Interviewer: The target is pseudouridine synthase from Gemella: MRFDKFISVTTGLSRAVAKKEIKKGILVNNEIIKSIDFKINENHDIVIFNGKRLLYQKYIYIMMNKPEDVISATEDRDSKTVVDLLNDNDKIYNPHPVGRLDKDTVGLMFLTNDGELTHKLISPKKDIKKKYYLEVDGFLKESAVEIAKKGIILEDGYRCKSAVLEVLSSKQEKSTAYISITEGKFHQIKRMMKSLGVNITYLKRISIGTLILDDNLKLGEYRYLTDKEIKNLKK

The starting design is a minibinder of 73 residues: DEFAQSPSYRQAREELEVMRAYLRKHGSTPANRRALQQMYDFARRRFYAGYLNTPSGQEIDREFRAVLEEAAQ

Where do they meet?

Designer: The binder's first helix touches target Leu27, Ile46 and Arg53. Its second helix and the following loop reach target Leu55, Asp90 and the stretch from Tyr222 to Thr226. Every structure and outcome here is a computed estimate, and none is measured.

Interviewer: What does serine in place of binder Ala21 do?

Designer: Predicted binding is unchanged. Alanine, in the first helix, grazes target Asn30, whereas serine hydrogen bonds to it, perhaps only replacing a bond to water. The starting design remains the parent, the best design so far and the basis of the next variant.

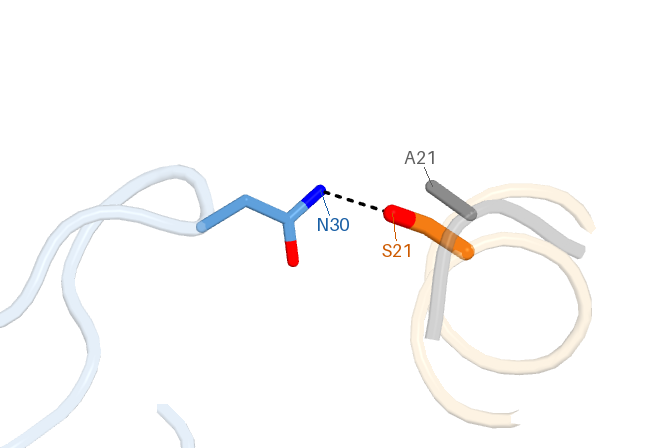
Serine in place of binder Ala21 beside target Asn30, with the old side chain gray, the new one orange and target residues blue. In every panel, a dashed line is a polar contact in that particular model; a bond that most other predictions lack is treated as absent in the text.

Interviewer: And leucine in place of Gln11?

Designer: That is predicted to stabilize the complex. Glutamine has no steady partner, while leucine brushes target Arg53, which gains a salt bridge to binder Glu14. So light a touch explains little, though leucine may also favor the first helix's shape. This variant becomes the parent.

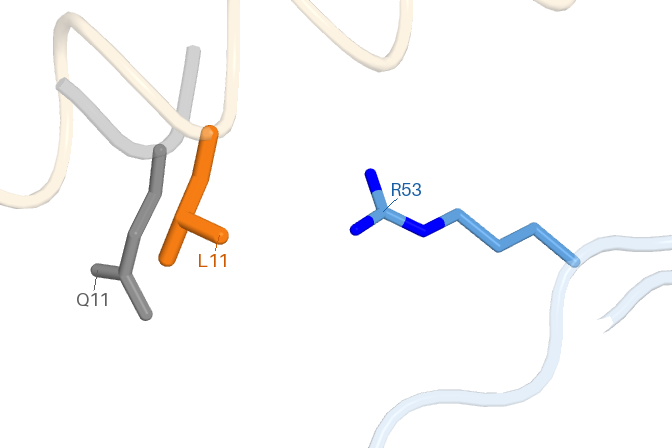
Leucine in place of binder Gln11, with target Arg53.

Interviewer: What about glutamate in place of Arg45?

Designer: Predicted binding is greatly reduced. This second-helix arginine lies against target Asn87 and Tyr222, forms a salt bridge with Asp90 and bonds backbone to backbone with Tyr224. With glutamate, the binder cannot be placed reliably, plausibly because target Asp90 repels it. The parent stays.

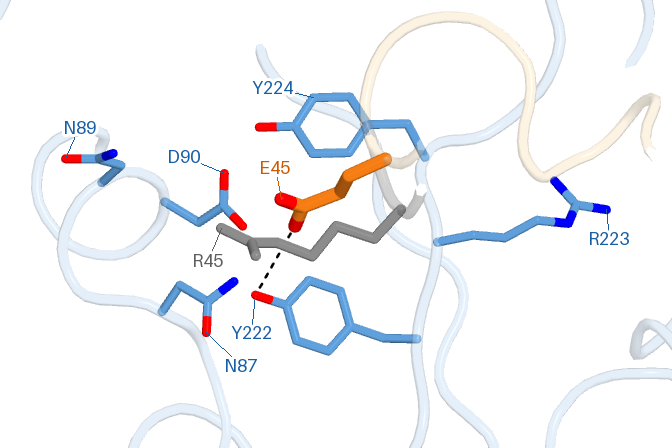
Glutamate in place of binder Arg45, with target Asn87, Asp90, Tyr222 and Tyr224.

Interviewer: Suppose we put isoleucine in place of Arg45 and glutamate in place of Asp61?

Designer: The pair is predicted to boost binding, and both edits carry forward. Isoleucine gives up the salt bridge but keeps the backbone bond and rests against target Tyr222 and Tyr224, whose rings suit a nonpolar neighbor. Position 61, in the third helix, has no steady contact either way. The binder also shifts, bringing its Tyr22 to target Glu21 and its Val18 to target Lys52. Neither edit can take the credit alone.

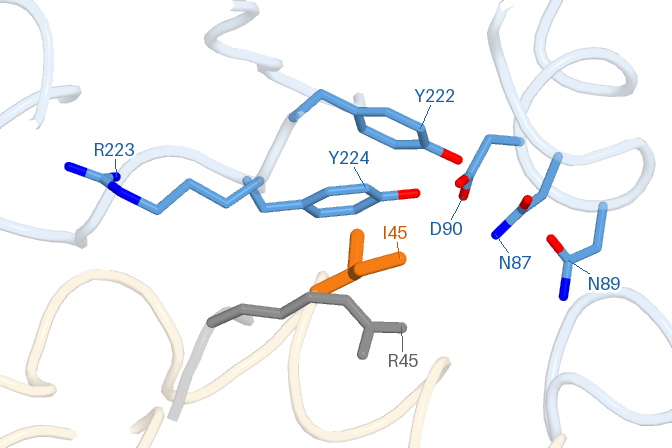
Isoleucine in place of binder Arg45, with target Asp90, Tyr222 and Tyr224.

Interviewer: How about methionine in place of both Phe42 and Arg46?

Designer: That variant is far less likely to bind, by the model, and is dropped. In the parent's second helix, Phe42 covers target Thr10, Thr11 and Gly12. Arg46 pairs with target Asp90 and hydrogen bonds to Gln57, Tyr224 and the backbone of Val9. Methionine offers neither a ring nor a charge, and no dependable arrangement emerges. Either loss could be responsible.

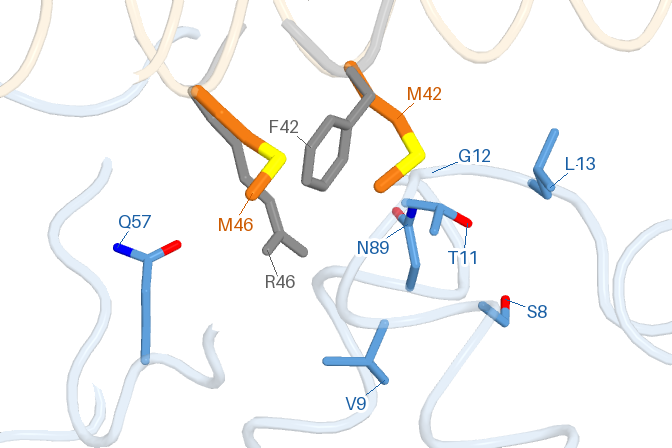
Methionine in place of binder Phe42 and Arg46, laid onto the parent's pose, with target Val9, Thr11, Gly12 and Gln57.

Interviewer: And glutamate in place of Pro7, with arginine in place of Ile45?

Designer: Predicted binding stays level, so the parent stands. Either residue at position 7 only skims target Asp227. Arg45 regains its salt bridge to target Asp90 while binder Arg46 loses its own, which suggests a trade.

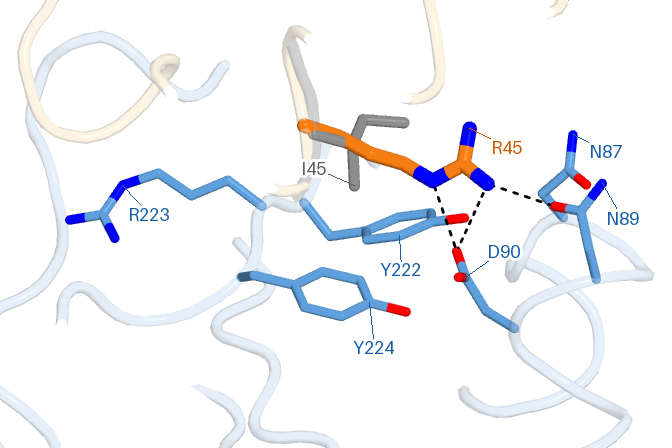
Arginine in place of binder Ile45, with target Asn89, Asp90, Tyr222 and Tyr224.

Interviewer: What of glutamine in place of Leu52, with phenylalanine in place of Asn53?

Designer: They are expected to hurt, and are not kept. Both new residues, in the loop after the second helix, lean on target Asn216, which Leu52 hardly reaches and Asn53 hydrogen bonds to. Losing that bond might matter, but the edits cannot be separated.

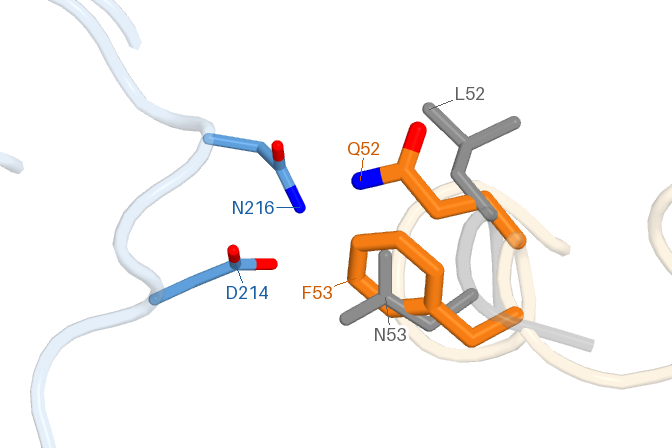
Glutamine in place of binder Leu52 and phenylalanine in place of Asn53, with target Asp214 and Asn216.

Interviewer: Leucine in place of Val18?

Designer: The model sees no real difference in binding. Valine, in the first helix, already meets target Phe49 and Lys52. Leucine also reaches Thr11, but contacts lost elsewhere, including binder Asn53's bond to target Asn216, may offset that. Valine stays.

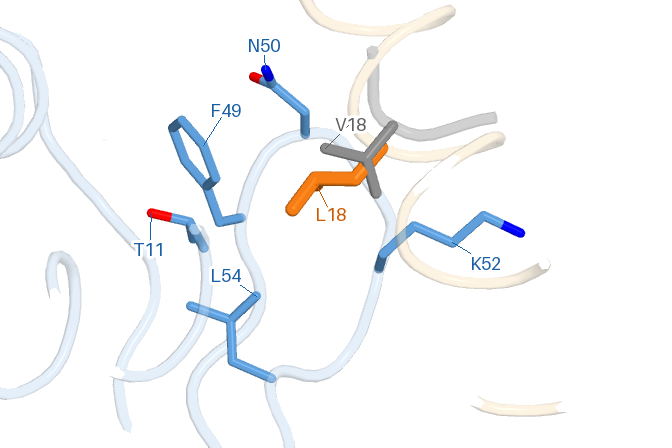
Leucine in place of binder Val18, with target Thr11, Phe49 and Lys52.

Interviewer: What happens with leucine in place of Phe42?

Designer: It is predicted to destabilize the complex. Leucine leaves the target patch from Thr10 to Gly12 for Leu55, and the binder shifts, parting its Tyr22 from target Glu21. The broad ring probably holds the parent's arrangement better than a smaller, branched side chain, and it is retained.

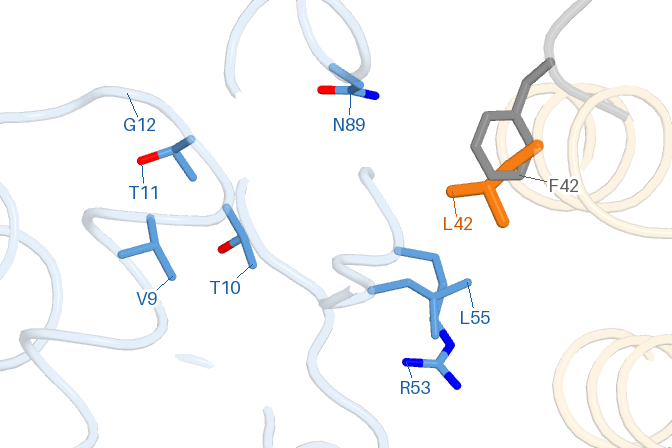
Leucine in place of binder Phe42, with target Thr10, Thr11, Gly12 and Leu55.

Interviewer: And arginine in place of Tyr51?

Designer: That is predicted to diminish binding sharply, so tyrosine remains. Both residues lie against target Thr226 from the binder's loop, and the contacts do not explain so large a drop.

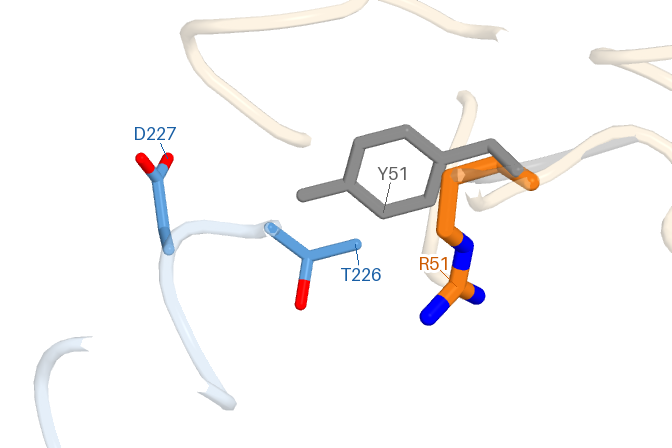
Arginine in place of binder Tyr51, with target Thr226 and Asp227.

Interviewer: How about glutamine in place of Glu15?

Designer: Predicted binding is improved, making this the parent. Glutamate has no steady contact, while glutamine lightly touches target Thr10 and Thr11. Along the same helix, binder Leu11 and Glu14 settle against target Leu55, and binder Ser8 gains a backbone hydrogen bond to target Asp227, though some other contacts go. A neutral side chain may be easier to bring against this uncharged patch.

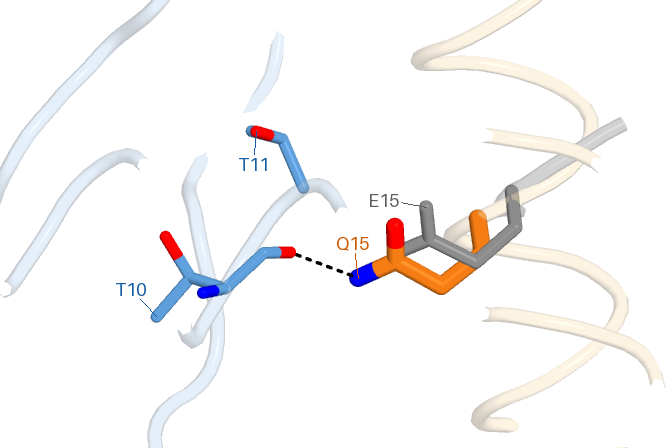
Glutamine in place of binder Glu15, with target Thr10 and Thr11.

Interviewer: Arginine in place of Tyr22?

Designer: The edit is expected to hurt and is left out. Tyrosine, in the first helix, spans target Leu13, Glu21 and Phe49. Arginine makes only a salt bridge to Glu21, which apparently cannot replace the ring's nonpolar contact.

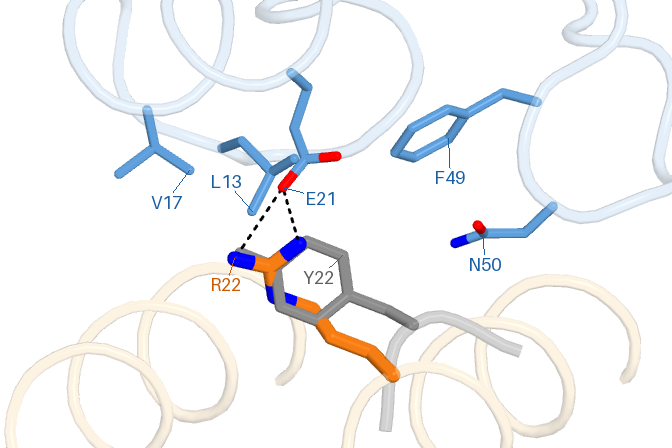
Arginine in place of binder Tyr22, with target Leu13, Glu21 and Phe49.

Interviewer: What about arginine in place of Ile45 by itself?

Designer: Predicted binding is essentially unchanged, and isoleucine stays. Arginine trades side-chain contact with target Tyr224 for Asn87, Asn89 and Asp90, while keeping Tyr222 and the backbone bond. Either residue seems to serve, which cautions against crediting isoleucine for the earlier paired gain.

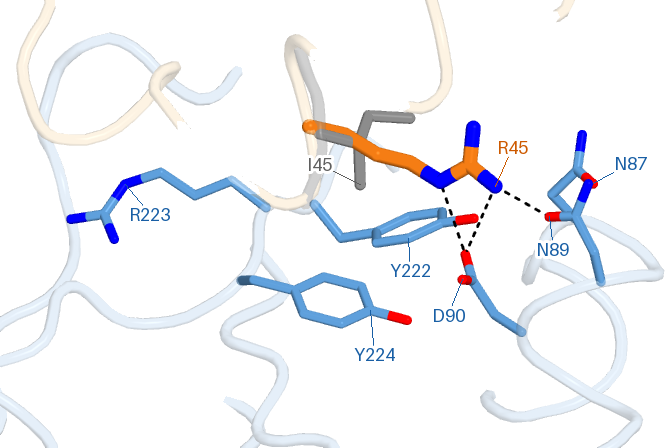
Arginine in place of binder Ile45, with target Asn87, Asn89, Asp90, Tyr222 and Tyr224.

Interviewer: And serine in place of Asn53?

Designer: It is expected to be neutral. In this parent the loop asparagine has no lasting target contact, and serine adds none. The edit is not adopted.

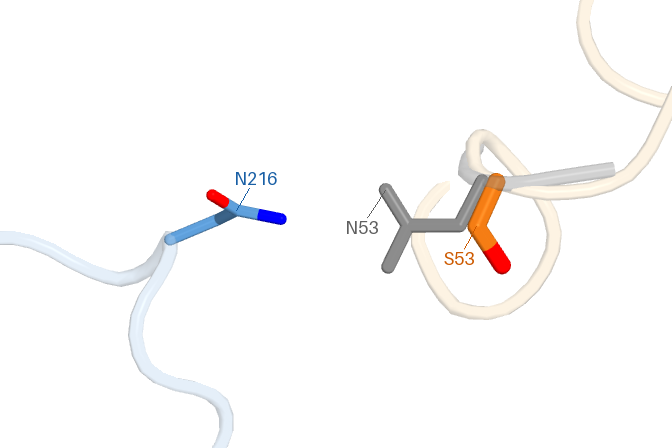
Serine in place of binder Asn53, with target Asn216.

Interviewer: What does alanine in place of Arg46 do?

Designer: It is predicted to destabilize the complex severely. Arginine links target Asp90, Tyr93, Tyr224 and the backbone of Val9 through a salt bridge and hydrogen bonds. A methyl group can make none of these, and the model finds no trustworthy placement. Arg46 appears to be an anchor, and it stays.

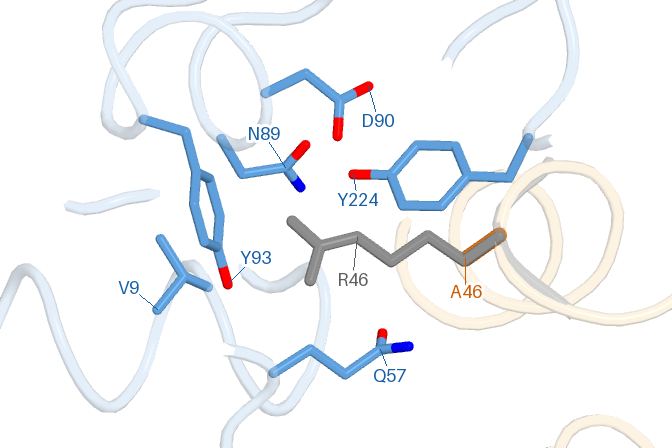
Alanine in place of binder Arg46, laid onto the parent's pose, with target Val9, Asp90, Tyr93 and Tyr224.

Interviewer: Which design comes out best?

Designer: The one with leucine in place of Gln11, glutamine in place of Glu15, isoleucine in place of Arg45 and glutamate in place of Asp61. Its interface is confidently modelled, and its predicted binding is far better than the starting design's: DEFAQSPSYRLAREQLEVMRAYLRKHGSTPANRRALQQMYDFARIRFYAGYLNTPSGQEIEREFRAVLEEAAQ

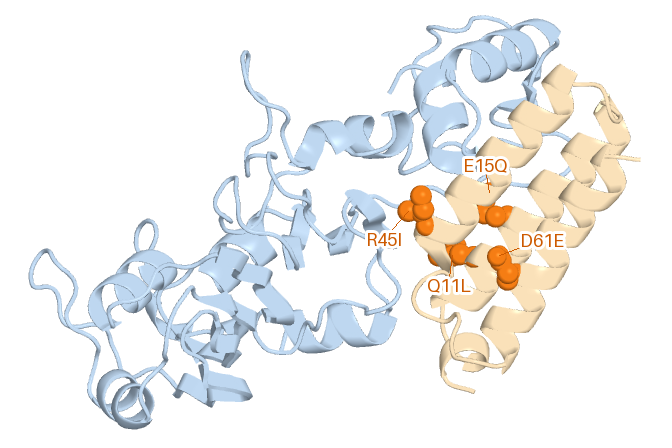
The whole final complex, with the target pale blue, the binder pale orange and side chains that differ from the start as orange spheres.

Interviewer: So what does this target want from a binder?

Designer: The predictions favor an arginine at binder position 46, reaching target Asp90 and the nearby hydrogen-bond partners. They also favor aromatic rings: binder Phe42 over target Val9 to Gly12, binder Tyr22 against target Leu13 and Phe49, and binder Tyr51 beside target Thr226. Position 45 accepts isoleucine or arginine, with its backbone bonded to target Tyr224. On the first helix, leucine at 11 and neutral glutamine at 15 are preferred.

They disfavor glutamate at 45, alanine at 46, leucine at 42, arginine at 22 or 51, and glutamine at 52 paired with phenylalanine at 53. An added hydrogen bond or salt bridge does not by itself improve predicted binding, so weigh each against the contacts it displaces.